Interviewer: The target is the mRNA interferase YafQ from Bacteroidota, with this sequence: MFEVVFTGTFKKDYKRCIKHRLGISALDELIKQLEKTGTVPRTNKPHLLSGNLSGYWECHVKPDWLLIWLKDETNKVITLVGTGTHFDLFR

The starting nanobody is: EVQLVESGGGLVQPGGSLTLSCAASGFTISNAIMAWYRQAPGKKRELVAYIDDDGDTDYMKSVKGRFTISRDNAKNSVYLQMNSLRAEDTAVYYCAAFFLRTFTHYWGQGTLVTVSS

In silico complex, binder last:
């Protein structure tokens, strides 16, 4: 099991999602799986980011909806850092 | 047992006012983002307003300046003050709670608001 924590930026992104998107349950379910296993299903296409974002994980909540986290395997901590569209996260 | 129960819906004339209430039981709203959604017939459910655990609020454009969301954590309740009601505000209004610490959310059953002459 992992401890799940979040940044202030993630909280702002989450509120944007409840304002603009239906189906917040898909995001909540993936985060619960991260808490339980430290992973998400392969169908959500999890992968490590590279370059300046090296060490960050990304997956697709839905095709146009991303989730980004840091995983500390040693301390069993996942830090949620962002969620939303590619435009919202990387503009 | 976790419940959100809305009340205060009804029939009102254009330009009138209503206060919706949402009482939570089986959990404490103190750490939740509380929200009102509405769904008109044939339309998708849409966010009306939210208020987070720090008191930060936001509103959909068409209700800004007319509607006010508030929370009373001591009464475990959230409210929507609706002023200057218009026909387009006719909908079933739903209370929702979102918990970031547990990534859990709850929905109420809804209360009908009809704005008609």

Designer: Every structure and binding outcome here is a computed prediction, and none is measured.

Interviewer: What happens with I33V/F103L?

Designer: This mutant is predicted to bind more weakly, so the starting design remains the baseline, our best so far. There, binder I33 in CDR1 rests against target Y14 and K15, while F103 in CDR3 nestles among target F10, Y14, D28, I31 and L80. Both swaps shrink hydrophobic side chains and may leave gaps, but the mutant cannot be placed reliably on the target.

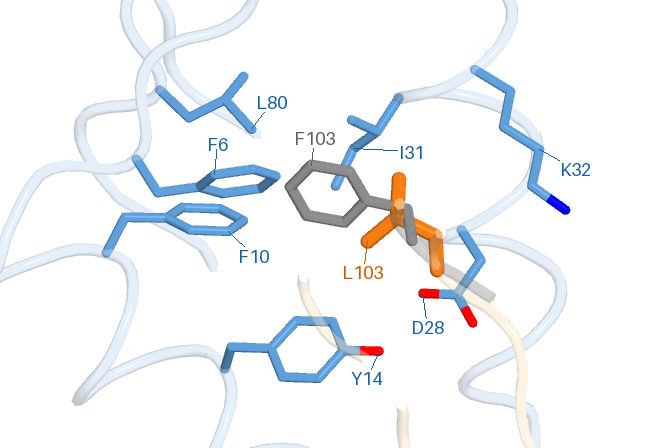
F103L near target F10, Y14 and I31, with the old side chain gray, the new one orange and target residues blue. Dashes in these pictures mark polar contacts in a single prediction; some don't hold up in repeat predictions, and the text doesn't count them.

Interviewer: How about Y50V/D52N/D58E/Y59L, all in CDR2?

Designer: It underperforms in silico. In the baseline, Y50 lies against target K15 and I18, D52 forms salt bridges with target K11 and K15, and D58 pairs with target K19, which Y59 only grazes. Losing a ring and a negative charge could hurt, though the mutant's position is too uncertain to tell.

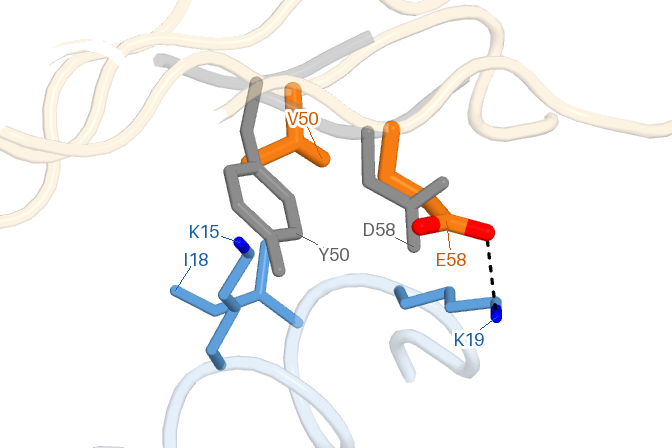
D58E and Y50V beside target K15, I18 and K19.

Interviewer: What does N31D do in CDR1?

Designer: Predicted affinity is higher, and it becomes the baseline. Neither side chain keeps a contact with the target, although binder D52 now also presses against target K15. The contacts don't really explain the gain; extra negative charge may suit this lysine-rich surface from a distance.

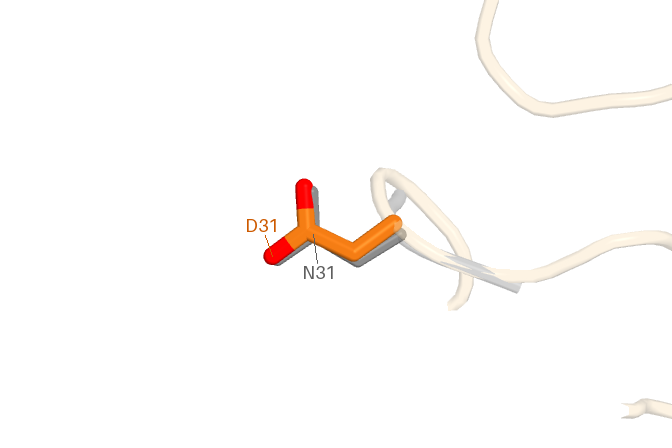
N31D, with no target residue near enough to draw.

Interviewer: And D53R in CDR2?

Designer: That is expected to be a much weaker binder, so D53 stays. The aspartate forms a salt bridge with target K11, and with arginine no dependable binding geometry emerges. Reversing the charge probably turns attraction into repulsion.

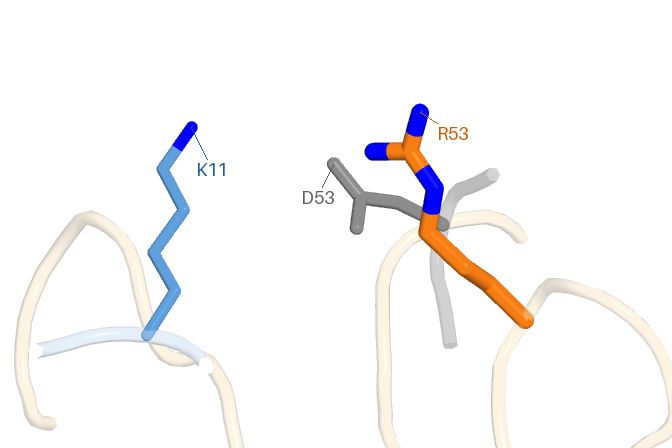
D53R next to target K11.

Interviewer: Where does D58W lead?

Designer: To lower predicted affinity. Binder D58 lies against target K19 and pairs with its charge. Tryptophan is bulky and neutral, so the lost salt bridge is a plausible cause, although the mutant's own contacts are unresolved.

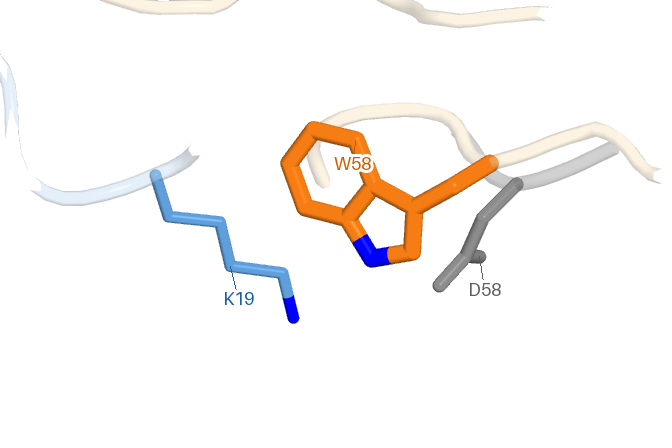
D58W next to target K19.

Interviewer: What about D52L/H105G?

Designer: It is far inferior by the score. Leucine cannot reproduce the salt bridges from binder D52 to target K11 and K15, and glycine removes the CDR3 side chain that hydrogen-bonds to target S25 and D28. With simultaneous swaps and no trustworthy model of the complex, I can't divide the blame.

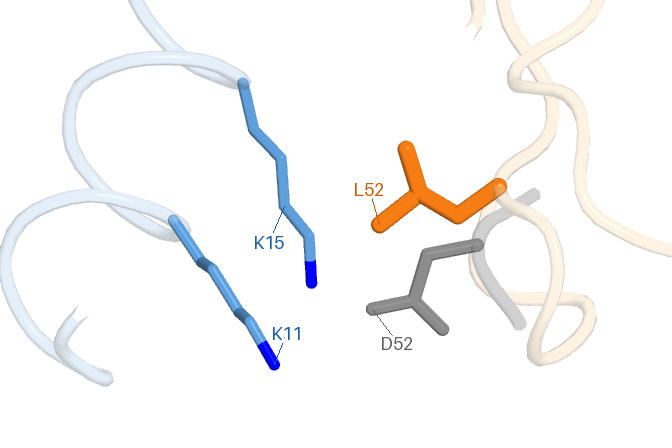
D52L alongside target K11 and K15.

Interviewer: How does I33V/F98H/F99L/R101T fare?

Designer: It is predicted to bind much more tightly, and all four swaps enter the baseline. V33 contacts target K15 and I18, where I33 meets Y14 and K15. In CDR3, H98 keeps the phenylalanine's contact with target I18 but lets go of I24. L99 brushes target Y14, where F99 has no lasting partner, and position 101 still only skims target F6.

Nearby, binder framework residue L47 moves from target K19 to R21, gaining a backbone hydrogen bond. Binder Y50 shifts from target K15 to K19, and binder Y37 loses its hydrogen bond to the backbone of target I18. The interface seems to resettle, and no single swap can claim the gain.

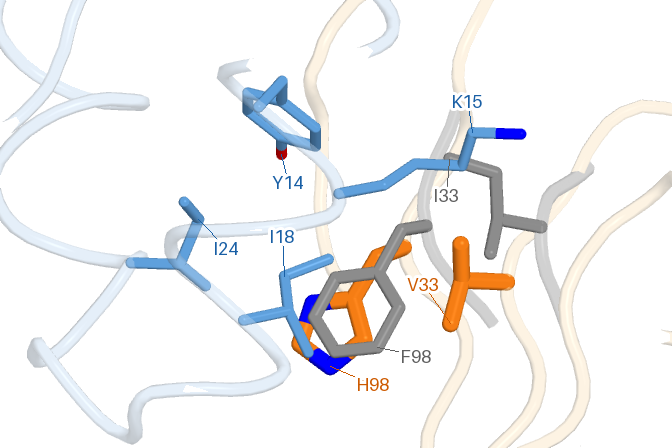
I33V and F98H with target Y14, K15, I18 and I24.

Interviewer: From there, what does V33D/H105Q give?

Designer: Far lower predicted affinity. V33 sits against target K15 and I18, whereas D33 hardly reaches K15. Q105 gives up the histidine's hydrogen bonds to target S25 and D28 for a glancing touch on I24, and binder D54 loses a salt bridge to target K15. Position 33 may need a nonpolar side chain even beside a lysine, though that swap isn't isolated.

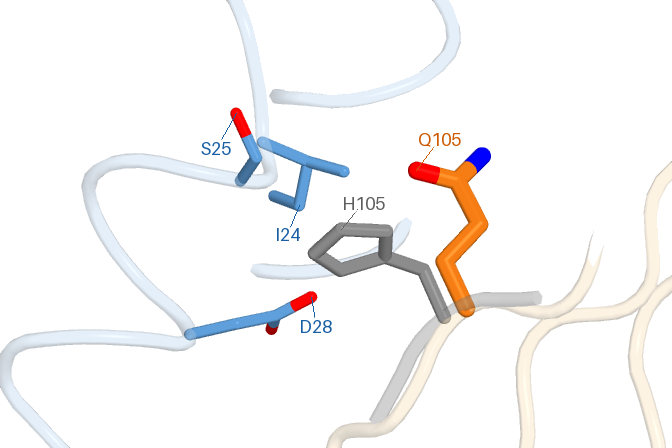
H105Q near target I24, S25 and D28.

Interviewer: And D54P/F103D?

Designer: It underperforms badly in silico and has no well-defined placement. Proline removes the salt bridge from binder D54 to target K15 and constrains the loop. Aspartate puts a charge where F103 fits among target F6, F10, Y14, I31 and L80, and burying a charge in such oily surroundings is probably costly.

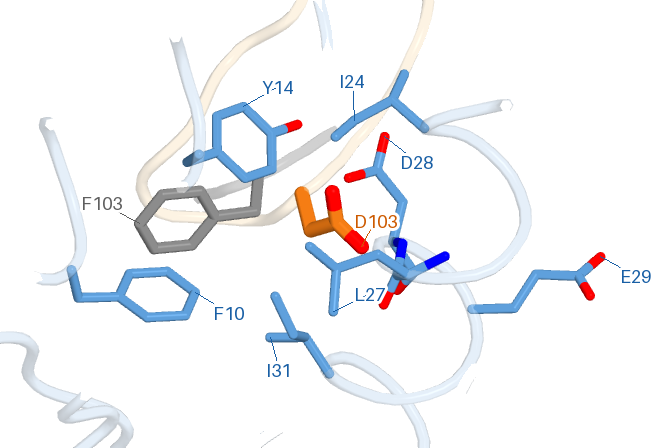
F103D, overlaid on the earlier design's pose, near target F10, Y14, D28 and I31.

Interviewer: What comes of H98Q/T101V/F103N/T104H in CDR3?

Designer: A much weaker binder is expected, with its contacts left uncertain. In the baseline, H98 leans on target I18, while T101 and T104 scarcely meet target F6 and D28, respectively. I suspect F103N most, since a small polar amide is a poor substitute for a ring in a hydrophobic patch, but the other swaps may contribute.

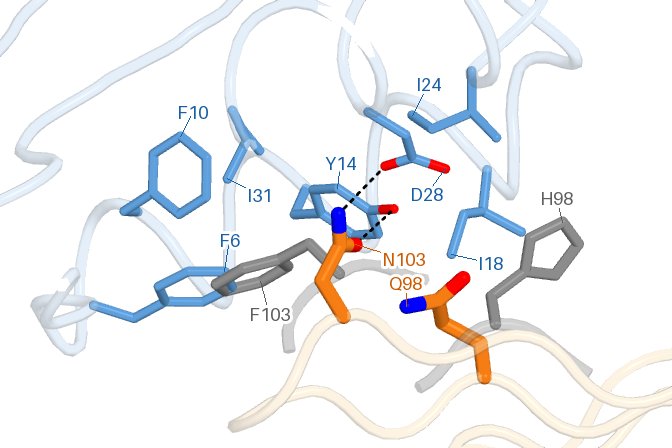
F103N and H98Q among target F10, Y14, I18 and I31.

Interviewer: How does D54E/H105A compare?

Designer: It outperforms the baseline in silico and replaces it. The longer E54 preserves the salt bridge to target K15. A105 loses the hydrogen bonds to target S25 and D28, so those appear dispensable here. Meanwhile, binder Y50 gains a hydrogen bond to the backbone of target K15, and binder L100 gains contact with target K11. Either swap could be responsible.

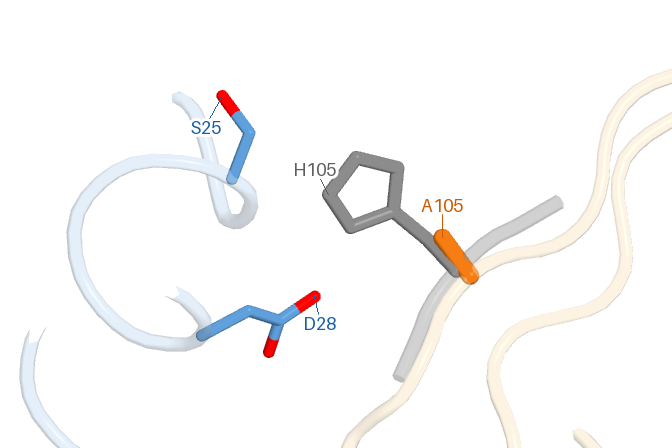
H105A beside target S25 and D28.

Interviewer: What about Y50R/L100H?

Designer: Predicted affinity is much lower, and no convincing complex appears. Besides its hydrogen bond, Y50 rests on target I18 and K19, while L100 in CDR3 lies along target K11, Y14 and K15. Arginine may be repelled by the lysines, and polar histidine may suit their hydrocarbon stems less well than leucine does.

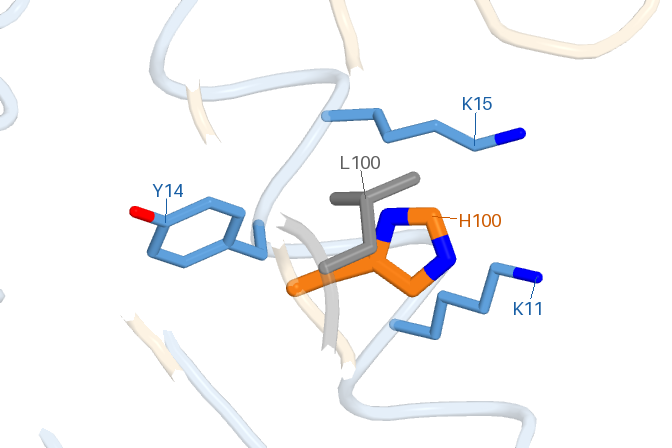
L100H, overlaid on the earlier design's pose, with target K11, Y14 and K15.

Interviewer: And T57I/Y59L in CDR2?

Designer: This mutant is superior by the score, so both swaps carry forward. Position 57 has no persistent target contact before or after, and position 59 just grazes target R21 either way. The contacts offer no explanation.

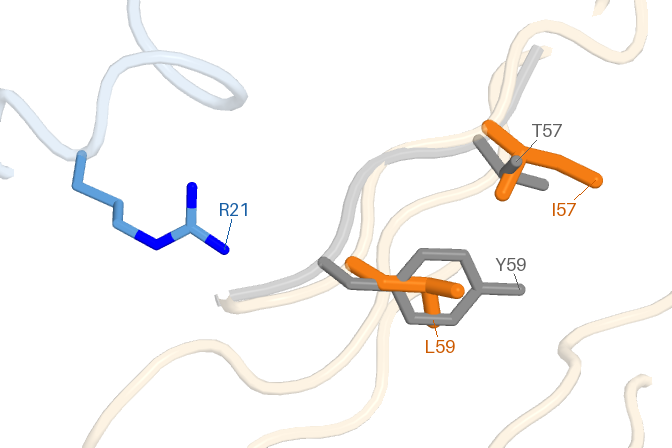
Y59L and T57I with target R21.

Interviewer: What does L100Y do alone?

Designer: It is predicted to bind more weakly, and leucine stays. Tyrosine holds on to target K11 and Y14 but loses K15. A branched aliphatic side chain may fit this spot better than a larger, flat ring.

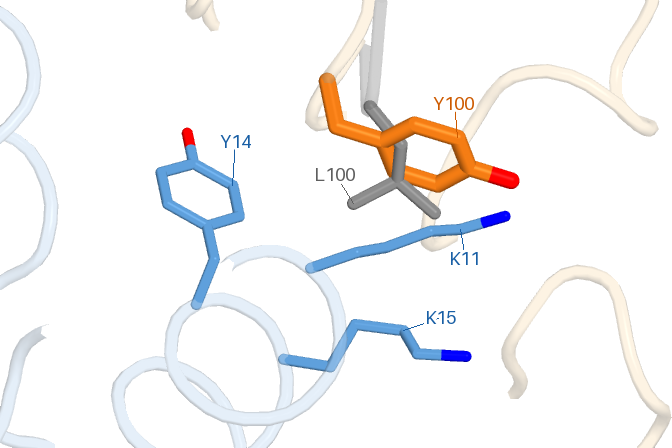
L100Y against target K11, Y14 and K15.

Interviewer: How about H98F/T101R, restoring two starting residues?

Designer: That is far inferior by the score. F98 adds target I24 to the I18 contact, and R101 loses the threonine's faint touch on target F6. Extra contact is thus no guarantee of improvement. The larger ring, the added positive charge or both could be at fault.

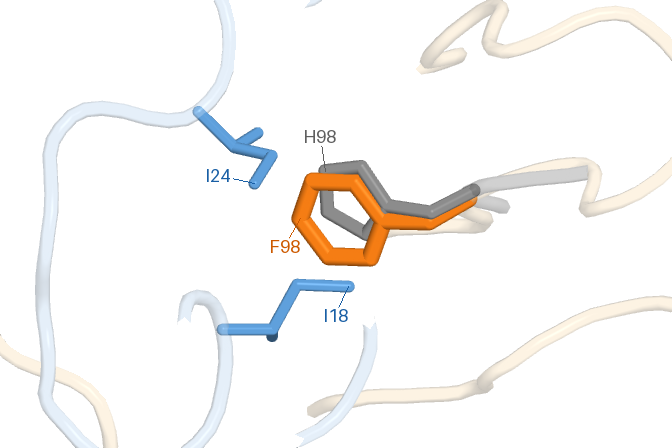
H98F near target I18 and I24.

Interviewer: And H98Y by itself?

Designer: It is expected to be a far weaker binder, so H98 remains. Like phenylalanine, tyrosine reaches target I24 as well as I18, and here binder L100 loses target K11. This isolated swap suggests that a larger ring at 98 disturbs how CDR3 sits.

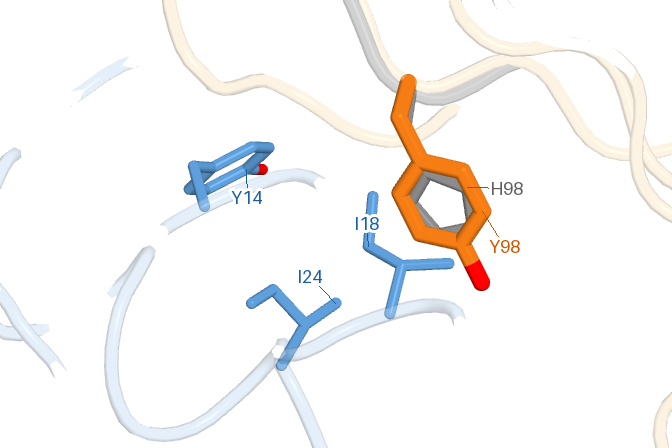
H98Y near target Y14, I18 and I24.

Interviewer: What happens with D52L/H98N/T101I/F103Y?

Designer: It underperforms by a wide margin in silico. D52L removes a salt bridge to target K15, H98N changes the partner of target I18, and T101I alters a marginal contact with target F6. F103Y brings a hydroxyl to the hydrophobic patch. Any of these might matter, and the modelled arrangement is too doubtful to choose among them.

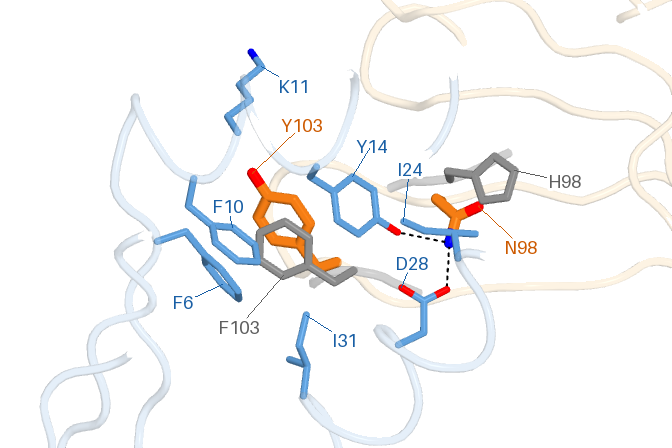
F103Y and H98N among target F6, F10, Y14, I24 and I31.

Interviewer: How does Y50F/L100I turn out?

Designer: Its predicted affinity is lower. F50 contacts target K15, I18 and K19 but, lacking the hydroxyl, loses the hydrogen bond to the K15 backbone. I100 keeps target K11 and Y14 while trading K15 for F6. Both swaps alter the hold on K15, which may explain the decline.

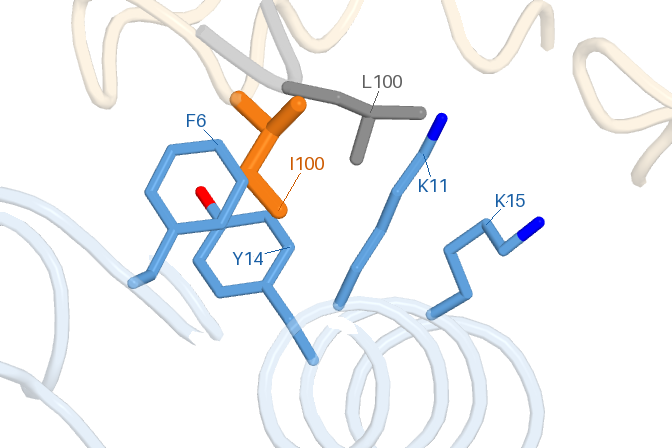
L100I with target F6, K11, Y14 and K15.

Interviewer: And F103I/A105T?

Designer: It is predicted to bind far more weakly. I103 retains target F6, F10, Y14 and I31 but no longer reaches L80. T105 gains a hydrogen bond to target D28, which alanine only brushes, yet binder D53 and L100 both lose their hold on target K11. The new bond apparently cannot offset those losses.

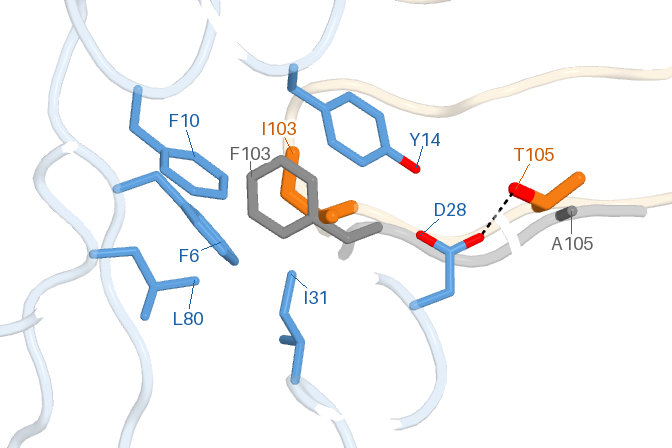
F103I and A105T near target F10, Y14, D28, I31 and L80.

Interviewer: Which design comes out best overall?

Designer: The one carrying N31D/I33V/D54E/T57I/Y59L/F98H/F99L/R101T/H105A. Its predicted affinity is far higher than the starting design's, and its interface is modelled with confidence.

Its sequence is: EVQLVESGGGLVQPGGSLTLSCAASGFTISDAVMAWYRQAPGKKRELVAYIDDEGDIDLMKSVKGRFTISRDNAKNSVYLQMNSLRAEDTAVYYCAAHLLTTFTAYWGQGTLVTVSS

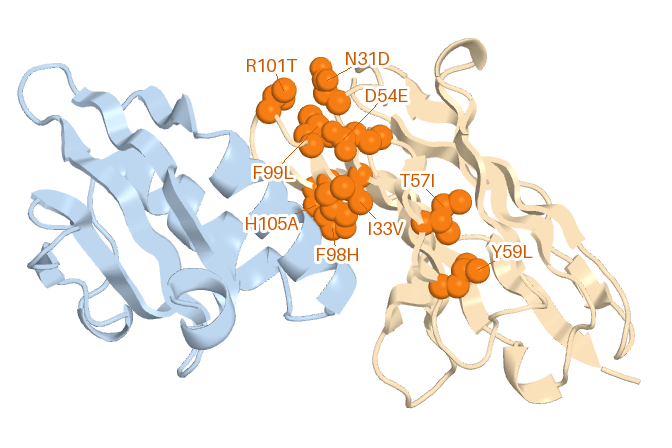
The whole final complex, with the target pale blue, the binder pale orange and side chains that differ from the start as orange spheres.

Interviewer: So what does this target want from a binder?

Designer: The predictions favor an acidic CDR2 facing the target's basic residues. Binder D52, D53 and E54 pair with target K15, D53 also with K11, D56 with K19, and D58 with R21. Tyrosine at binder position 50 supplies both a ring and a hydrogen bond to the target backbone, while framework L47 engages target R21.

They also favor closely fitted side chains: phenylalanine at 103 for the target's F6, F10, Y14, I31 and L80 patch, leucine at 100 along target K11, Y14 and K15, and valine at 33 with histidine at 98 against target I18. Alanine is enough at 105.

They argue against reversing or removing the CDR2 charges, or putting larger rings at 98 or 100. Replacing F103 also looks unwise, since every mutant that does so loses ground, although always in the company of other swaps.